Replacement by replacement: a 75-residue minibinder against a Panacea domain-containing protein

The target is a Panacea domain-containing protein from Hyphomicrobiales; the sequence may be one domain of it.

Target: MDKEKAVEALVYIAREFPRVGRFHASKILYFAERKHLREYGRPIVGDRYIAMENGPVPSFAYDVLRGTVVPDDRELVIGALRQNDRFRHPAYEAEREPDLDVFSATDIECLNWAIEHCRLKTFGAISDETHTHVAWDRARLNGPMSFDDFMDGADPDVVEDAEEFASYGVL
Starting minibinder: MVNFNQPIVLDGVKYTIKSITFGRDENGRAVLTIRLRDVETGEEKVERLASSDEEMVLDIAYSILDDEAFLKLLQ

Computed backbone of the complex, before any changes:
């Protein structure tokens, strides 16, 4: 996974969706990652997803949002987001512009789609939708999710490209 | 009267927000009603968001309204 890219994705989300909450930001990342894997055979960030009761949660990105990253990662998050607790639920705004050079055009396409997909949906509507996804359903509650399961039912040509990409990168 | 942040994009379509109202339905659920207008066609649509926990719909209003408009929505 790419921790710097995860932070830039959160900055991008908070710029496009000012005052986004933790739940929405987490699910936007999930939906974007899922769409990118299913359509392009590659992750955007490659975060570790946990199948929590209210849907998938990206482990590193969620630590960024909670301010609980390990000391070695603290410099990555300095000056990225401004947290506003006015409404009892943390809401975030971008403290700076995202570095768009870390993203491909397809990364941005999927992030924009996910923002639009989640923006006017309640917590419950988003949670219910994620519960229908194979990747959540196959994981143990509070256990790790598999990117192979994100791709369940995806176009076989995309699945083949993803397998070839992973094999090449291992050599 | 009510100030709105930015047009928003939904499913690739850009909308202006014409109004936001907050109320309750017959079952006491919190309801946020958002009237949208397609910037290019002028077609209007209404999004209704309901929850038994009012904070779940008010956080959406908080993301759309500036502070003055948000406080007025709560009055």
């Amino acid at each position: 996974m790419d921790k710097e890219k995860a932070v830039e994705a959160l900055v991008y989300i908070a710029r496009e969706f000012p005052r986004v909450g933790r739940f929405h930001a987490s699910k936007i990342l999930y939906f974007a990652e899922r769409k990118h894997l299913r359509e392009y055979g590659r992750p955007i960030v490659g975060d570790r997803y946990i199948a929590m009761e209210n849907g998938p949660v990206p482990s590193f990105a969620y630590d960024v949002l909670r301010g609980t990253v390990v000391p070695d990662d603290r410099e990555l998050v300095i000056g990225a987001l401004r947290q506003n607790d006015r409404f009892r639920h943390p809401a975030y705004e971008a403290e700076r512009e995202p570095d768009l050079d870390v993203f491909s055009a397809t990364d941005i396409e999927c992030l924009n789609w996910a923002i639009e997909h989640c923006r006017l949906k309640t917590f419950g509507a988003i949670s219910d939708e994620t519960h229908t996804h194979v990747a959540w359903d196959r994981a143990r509650l509070n256990g790790p999710m598999s990117f192979d399961d994100f791709m369940d039912g995806a176009d076989p040509d995309v699945v083949e490209d993803a397998e070839e990409f992973a094999s090449y990168g291992v050599l | 009267m009510v100030n709105f942040n930015q047009p928003i994009v939904l499913d690739g379509v850009k909308y202006t927000i014409k109004s936001i109202t907050f109320g309750r339905d017959e079952n006491g659920r919190a309801v946020l009603t958002i009237r949208l207008r397609d910037v290019e066609t002028g077609e209007e649509k209404v999004e209704r968001l309901a929850s038994s926990d009012e904070e779940m719909v008010l956080d959406i209003a908080y993301s759309i309204l500036d502070d003055e408009a948000f406080l007025k929505l709560l009055q």

Every structure and every verdict on binding here is computed; nothing has been measured.

1. Round 1 tries M56E/S63M on the starting design, which is the first parent. Both positions are on the binder's first helix. Met56 rests against the target's Phe123, and Ser63 is a small side chain touching Phe17. The M56E/S63M variant is predicted to bind the target better, so it becomes the parent. In the model, Glu56 stays against Phe123 and its side chain adds a hydrogen bond to the backbone of Gly124. Met63 reaches Arg19, Val20 and His24 as well as Phe17. A likely reason is that the longer side chain at 63 covers more of the target, but the two replacements came together, so neither can claim the gain.

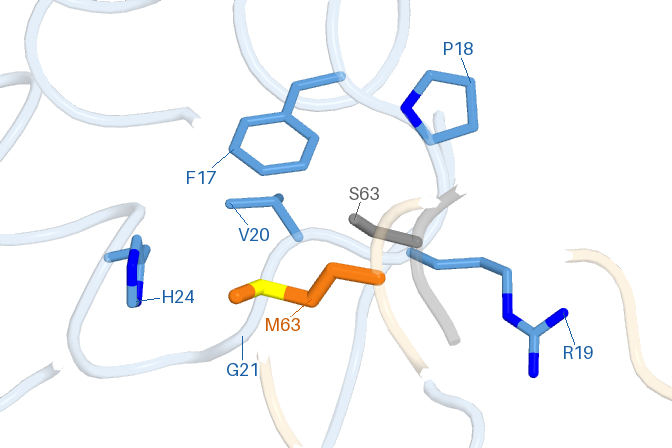
Close-up of S63M with target residues Phe17, Pro18, Arg19, Val20, Gly21 and His24; the old side chain is gray, the new one orange and the target blue. Throughout, dashed lines are the polar contacts of just the one model drawn; a bond that most other predictions lack is treated as absent in the text.

2. Round 2 tries L10I/L65Y. Leu10, on the first strand, packs against the target's Arg119 and Leu120. Leu65 is in the loop after helix 1, where its backbone hydrogen-bonds to Arg19. Modelled scoring of L10I/L65Y against the target places it far below the running best, and the parent stays. The model no longer settles on a reliable placement for the binder, so there are no new contacts to read. L10I is a mild swap between greasy side chains of equal size, while L65Y brings in a much bulkier ring, so Tyr65 is the likelier problem. This round alone can't prove it.

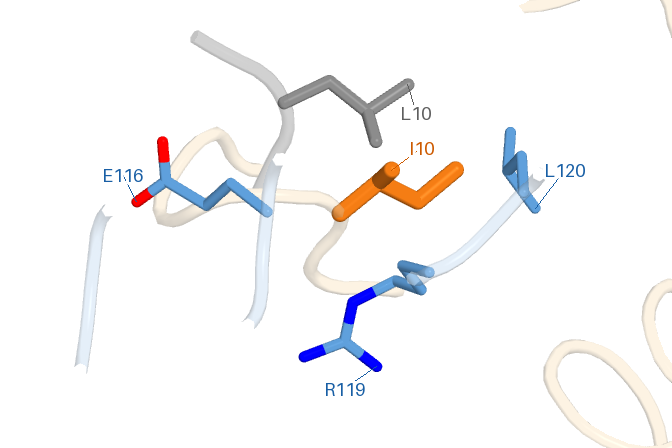
Close-up of L10I, laid onto the parent's pose, with target residues Glu116, Arg119 and Leu120.

3. Round 3 tries L49G/D59E. Leu49, on strand 4, packs against the target's Leu120. Asp59, on helix 1, touches Phe87 and forms a salt bridge with Arg88. With L49G/D59E, the predicted affinity of the binder for the target falls sharply, and the parent is kept. Again the binder has no dependable position in the model. Glycine has no side chain to offer Leu120, which probably hurts, whereas D59E keeps the negative charge and only lengthens the side chain. Still, the pair was tested as a pair.

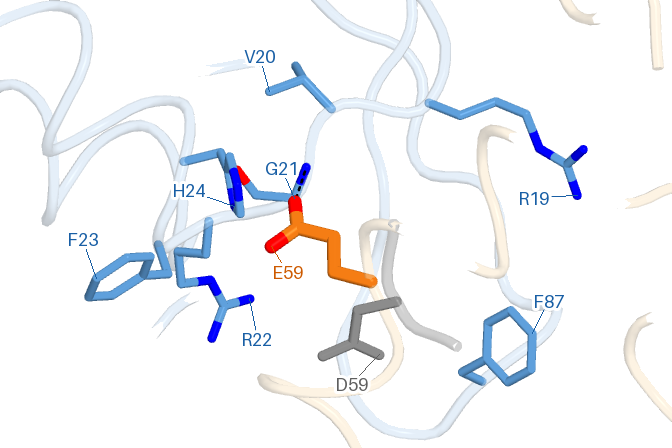
Close-up of D59E with target residues Arg19, Val20, Gly21, Arg22, Phe23, His24 and Phe87.

4. Round 4 tries V9K/D59E, so D59E returns with a different partner. Val9, on strand 1, lies against the target's Glu116; Asp59 has the Phe87 and Arg88 contacts just described. The V9K/D59E variant is predicted to bind the target better, and it becomes the new parent. Lys9 still lies against Glu116, and Glu59 keeps Phe87 but loses the salt bridge with Arg88. A positive side chain beside the negative Glu116 is a plausible source of the gain, though the round doesn't separate the two replacements. It does show that D59E can sit in an improved design, which shifts suspicion for round 3 towards L49G.

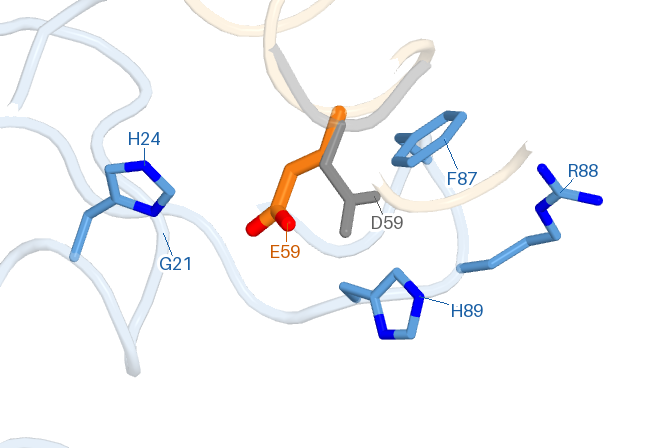
Close-up of D59E with target residues Gly21, His24, Phe87, Arg88 and His89.

5. Round 5 tries E47P/D66Y. Glu47, on strand 4, packs against the target's Leu120, and Asp66, in the loop after helix 1, only grazes Arg19. Computed scoring of E47P/D66Y against the target places it below the running best, so the parent stands. Pro47 keeps no more than a faint touch on Leu120, and Tyr66 gains nothing over Asp66 at Arg19. Proline can't supply the backbone hydrogen bond that strands often rely on, which may matter at 47, but the share of each replacement is unknown.

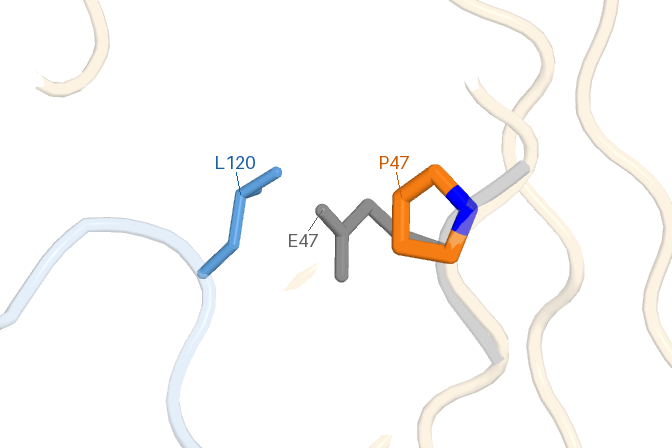
Close-up of E47P with target residue Leu120.

6. Round 6 tries L36T alone. Leu36 is on strand 3 and makes only marginal contact with the target's Leu120. With L36T, the predicted affinity of the binder for the target drops a long way, and the parent is unchanged. The model finds no trustworthy placement for this variant. So slight a contact doesn't account for so large a loss. Threonine is smaller and more polar than leucine, so the replacement may disturb the binder itself more than its touch on the target, but that is a guess.

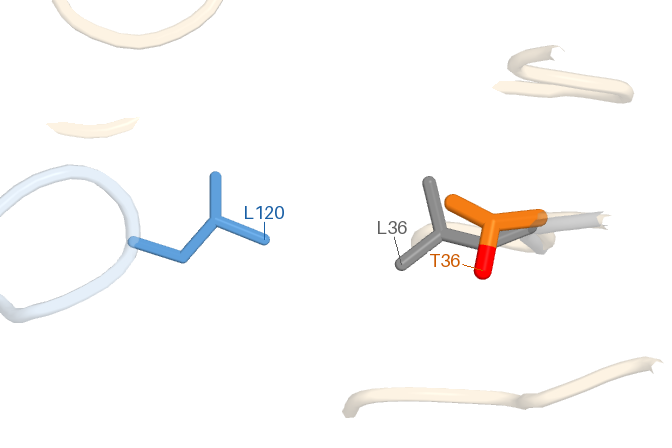
Close-up of L36T, laid onto the parent's pose, with target residue Leu120.

7. Round 7 tries M63Q/F70Y. Met63, brought in by round 1, packs against the target's Phe17, Val20 and His24. Phe70, on helix 2, packs against Phe87. The M63Q/F70Y variant is predicted to bind the target about as well as the parent, which is retained. Gln63 touches Phe17 and Arg19, and its side chain hydrogen-bonds to the backbone of Arg19. Tyr70 only skims Arg86 and Phe87. Elsewhere, the binder's Asp53 gains a salt bridge with Arg88, and Glu55 gains contact with Phe87 and a hydrogen bond to the backbone of Arg88. Gln63 is about as long as methionine, so the new polar contacts may make up for the greasy ones lost.

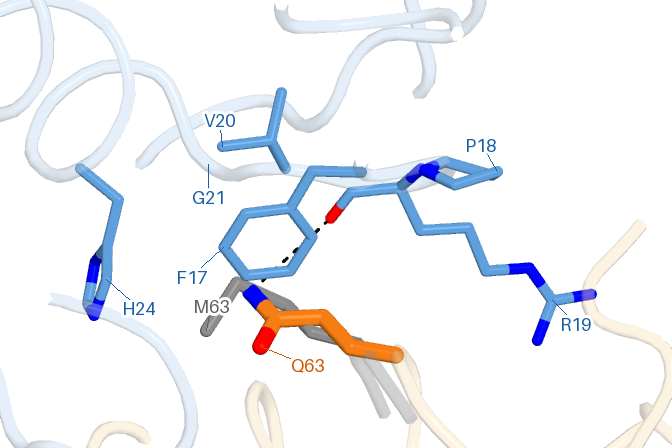
Close-up of M63Q with target residues Phe17, Pro18, Arg19, Val20, Gly21 and His24.

8. Round 8 tries D11E/S52N. Asp11, in the loop after strand 1, hydrogen-bonds to the target's Glu116 through its backbone. Ser52, in another loop, has no steady contact with the target. Predicted scoring of D11E/S52N against the target places it level with the running best, and the parent stays. Glu11 makes the same backbone hydrogen bond, and Asn52 is as uninvolved as Ser52 was. Since the bond at 11 comes from the backbone, a change of side chain there would be expected to matter little.

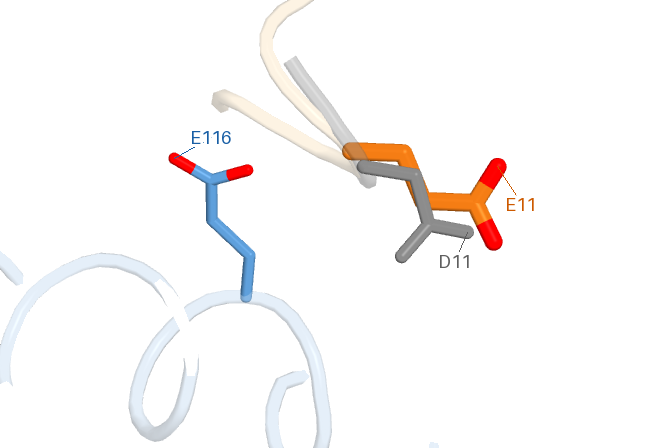
Close-up of D11E with target residue Glu116.

9. Round 9 tries E55N alone. Glu55, on helix 1, lies against the target's Arg88 and forms a salt bridge with it. With E55N, the predicted affinity of the binder for the target stays about where it was, and the parent is not replaced. Asn55 still touches Arg88, but the salt bridge is gone because asparagine carries no charge. The binder's Tyr62 also picks up a hydrogen bond to Arg19. The salt bridge at 55 therefore seems to be worth little in these predictions, or its loss is offset elsewhere.

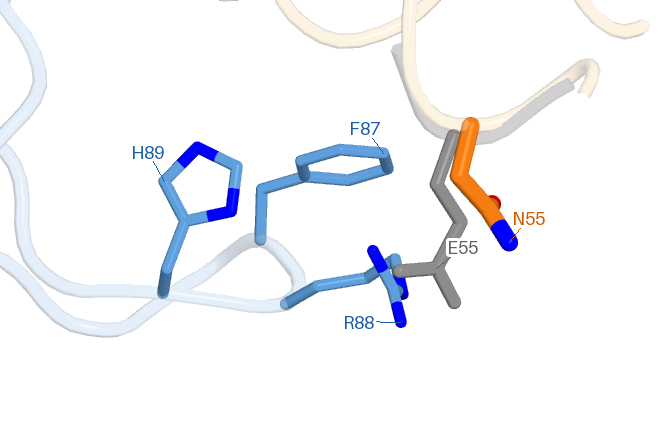
Close-up of E55N with target residues Phe87, Arg88 and His89.

10. Round 10 tries I60V alone. Ile60, in the middle of helix 1, packs against the target's Leu120 and Thr122. The I60V variant is predicted to bind the target better, and it becomes the parent. Val60 touches the same two residues. Nearby, the binder's Tyr62 gains a hydrogen bond to Arg19 and gives up its contact with Arg86. This time the credit belongs to one replacement, but the contacts hardly explain it: the same Tyr62 bond appeared in round 9 without any gain. Valine, slightly smaller and just as greasy, may simply fit this spot better.

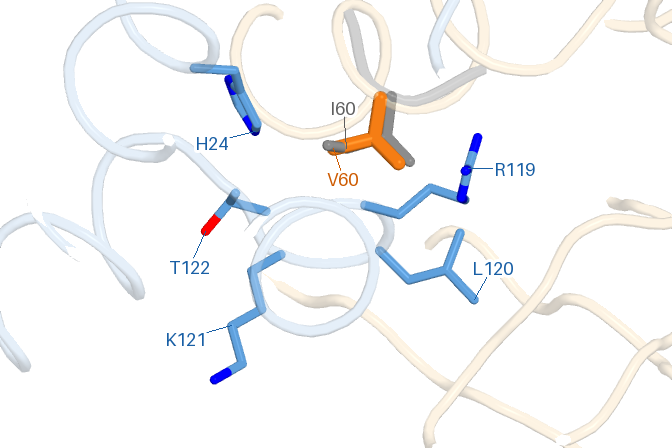
Close-up of I60V with target residues His24, Arg119, Leu120, Lys121 and Thr122.

11. Round 11 tries I34V/K45E. Ile34, on strand 3, packs against the target's Leu120, while Lys45, on strand 4, has no steady contact with the target. Modelled scoring of I34V/K45E against the target places it far below the running best, and the parent remains. The binder's placement is no longer reliable in the model. I34V trims a greasy side chain slightly, while K45E reverses a charge, which is the more drastic change on paper. With no direct contact at 45, though, the contacts can't say which replacement is responsible.

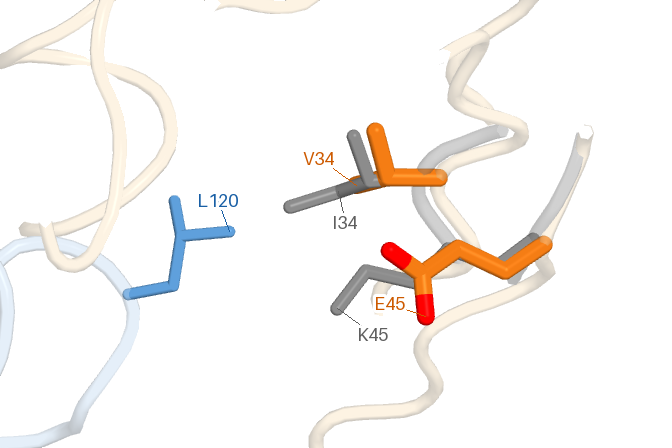
Close-up of I34V and K45E, laid onto the parent's pose, with target residue Leu120.

12. Round 12 tries D38N/F70Y. Asp38, on strand 3, has no steady contact with the target, and Phe70 packs against Phe87 from helix 2. With D38N/F70Y, the predicted affinity of the binder for the target holds roughly steady, so the parent is kept. Asn38 remains uninvolved, and Tyr70 packs against Phe87 as phenylalanine did. Both side chains at 70 are aromatic, which probably explains why either is tolerated beside Phe87, in line with round 7.

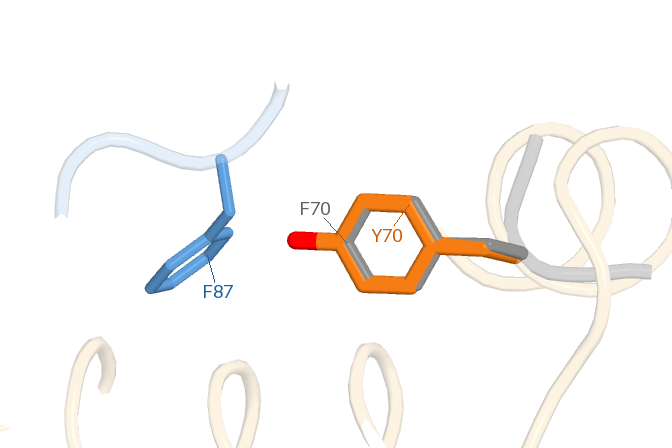
Close-up of F70Y with target residue Phe87.

13. Round 13 tries Q6K/E55N. Gln6, in the loop before strand 1, has no steady contact with the target. Glu55 has its contact and salt bridge with Arg88, as in round 9. The Q6K/E55N variant is predicted to bind the target about as well, and the parent stays. Lys6 just brushes Pro18, and Asn55 again keeps its contact with Arg88 without the salt bridge. The result agrees with round 9: losing the charge at 55 appears to cost little.

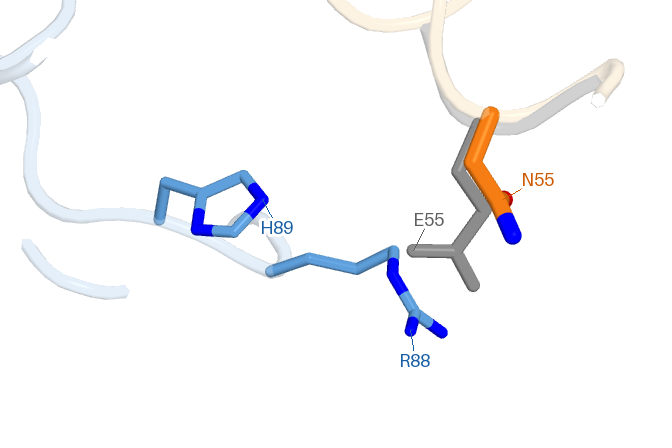
Close-up of E55N with target residues Arg88 and His89.

14. Round 14 tries E56W/Y62M, both on helix 1. Glu56 touches the target's Thr122 and Phe123, and its side chain hydrogen-bonds to the backbone of Gly124. Tyr62 packs against Arg19 and Phe87, its side chain hydrogen-bonds to Arg19 and Asn84, and its backbone bonds to Arg19 too. Predicted scoring of E56W/Y62M against the target places it below the running best, and the parent holds. Trp56 touches Phe123 and Gly124 without the hydrogen bond. Met62 touches Phe87 and His89, with its backbone now bonded to Arg86. Leu71 gains Phe87, but Glu47 loses Leu120 and Glu55 loses Arg88. Neither new side chain replaces the polar contacts lost, a likely reason for the drop, though the blame can't be divided.

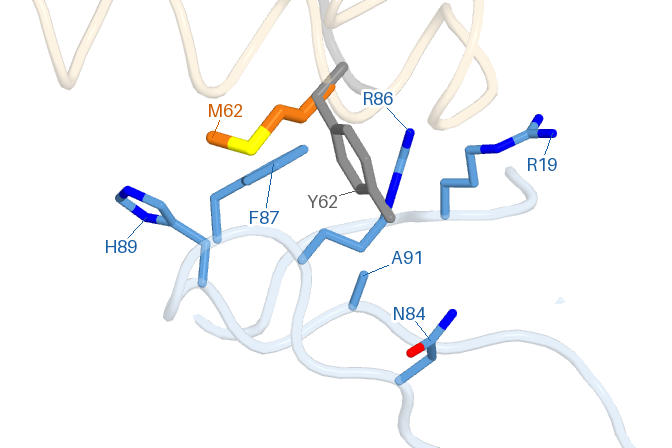
Close-up of Y62M with target residues Arg19, Asn84, Arg86, Phe87, His89 and Ala91.

15. Round 15 tries K9R/L10I, neighbors on strand 1. Lys9 lies against the target's Glu116, and Leu10 packs against Arg119 and Leu120. With K9R/L10I, the predicted affinity of the binder for the target stays about the same, and the parent is unchanged. Arg9 forms a salt bridge with Glu116 and adds a backbone hydrogen bond to Arg119, while Ile10 keeps both of leucine's contacts. Either positive side chain seems to suit Glu116. L10I is tolerated here, which makes L65Y the stronger suspect in round 2.

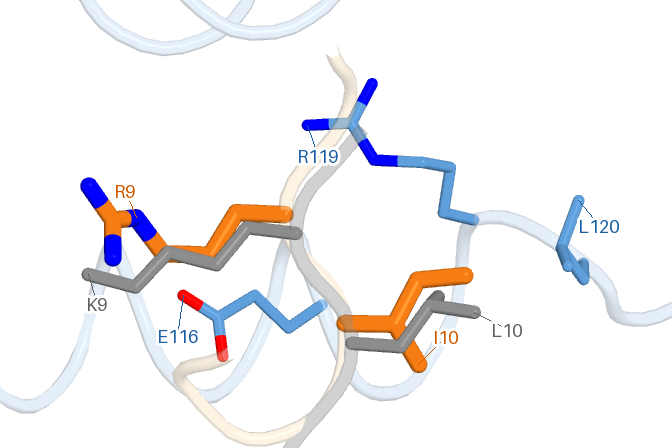
Close-up of L10I and K9R with target residues Glu116, Arg119 and Leu120.

16. Round 16 tries I8E alone. Ile8, on strand 1, packs against the target's Arg119 and Leu120. The I8E variant is predicted to bind the target far worse, so the parent stays. The model gives it no dependable placement. Glutamate could in principle attract Arg119, but it puts a charge where a greasy side chain had met Leu120, and that is the probable cost.

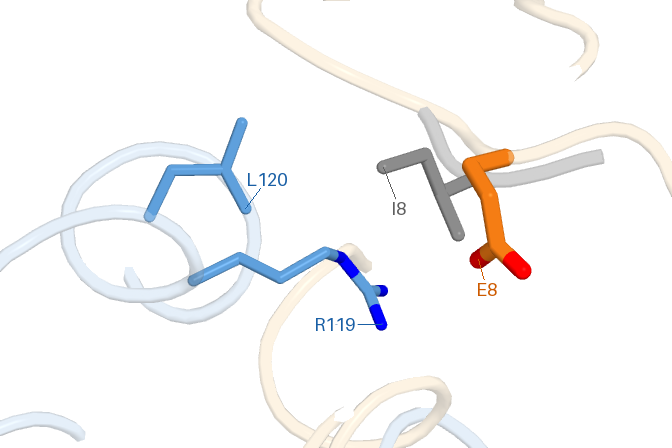
Close-up of I8E, laid onto the parent's pose, with target residues Arg119 and Leu120.

17. Round 17 tries Y62A/D66V. Tyr62 has the Arg19, Asn84 and Phe87 contacts described in round 14, and Asp66 barely meets Arg19. Computed scoring of Y62A/D66V against the target places it below the running best, and the parent is kept. Ala62 touches only Phe87, and Val66 grazes Arg19 much as Asp66 did. Glu59 shifts from Phe87 to His89, and Met63 loses Arg19. Alanine is too small and nonpolar to replace tyrosine's hydrogen bonds, which probably accounts for much of the loss, though D66V may contribute.

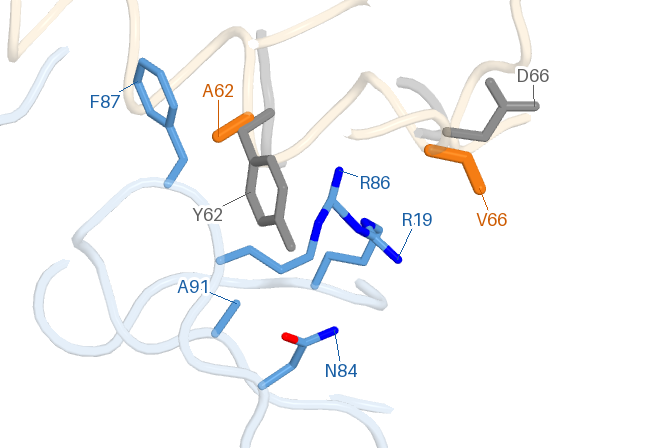
Close-up of Y62A and D66V with target residues Arg19, Asn84, Arg86, Phe87 and Ala91.

The best design overall is therefore the parent set in round 10, which carries V9K, M56E, D59E, I60V and S63M. It is predicted to bind far better than the starting design.

Final minibinder: MVNFNQPIKLDGVKYTIKSITFGRDENGRAVLTIRLRDVETGEEKVERLASSDEEEVLEVAYMILDDEAFLKLLQ

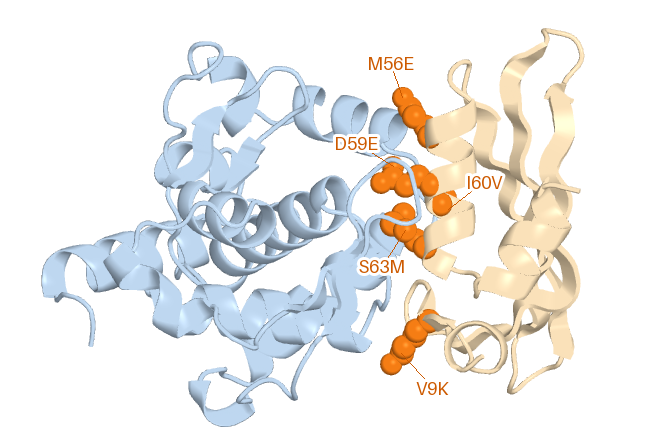
The whole final complex, with the target pale blue, the binder pale orange and the side chains that differ from the start shown as orange spheres.

What does this target want from a binder? The predictions favor a greasy patch around the target's Leu120, built from binder positions 8, 10, 34, 49 and 60. A charge at 8 is predicted to be very costly. Leucine or isoleucine both serve at 10, and valine is preferred to isoleucine at 60. Glycine at 49 looks harmful, although it was tested only alongside D59E. Leucine at 36 is also worth keeping, even though its contact is slight.

Next to that patch, the target's Glu116 appears to suit a positive side chain at 9, either lysine or arginine. On helix 1, the predictions favor tyrosine at 62, which combines ring contact with hydrogen bonds to Arg19 and Asn84; both variants without it did worse, each with a second replacement present. A long side chain at 63 looks useful, and glutamine did about as well as methionine. Glutamate at 56 belongs to an improved pair, and its bond to Gly124 is a reasonable thing to preserve. At 70, either phenylalanine or tyrosine can face Phe87.

Some positions look forgiving: 55 tolerates losing its charge, and 11 accepts aspartate or glutamate because its bond comes from the backbone. Be more careful with tyrosine at 65, proline at 47, replacements of Asp66 and the I34V/K45E pair. All appeared in variants predicted to be worse, but none was tested alone.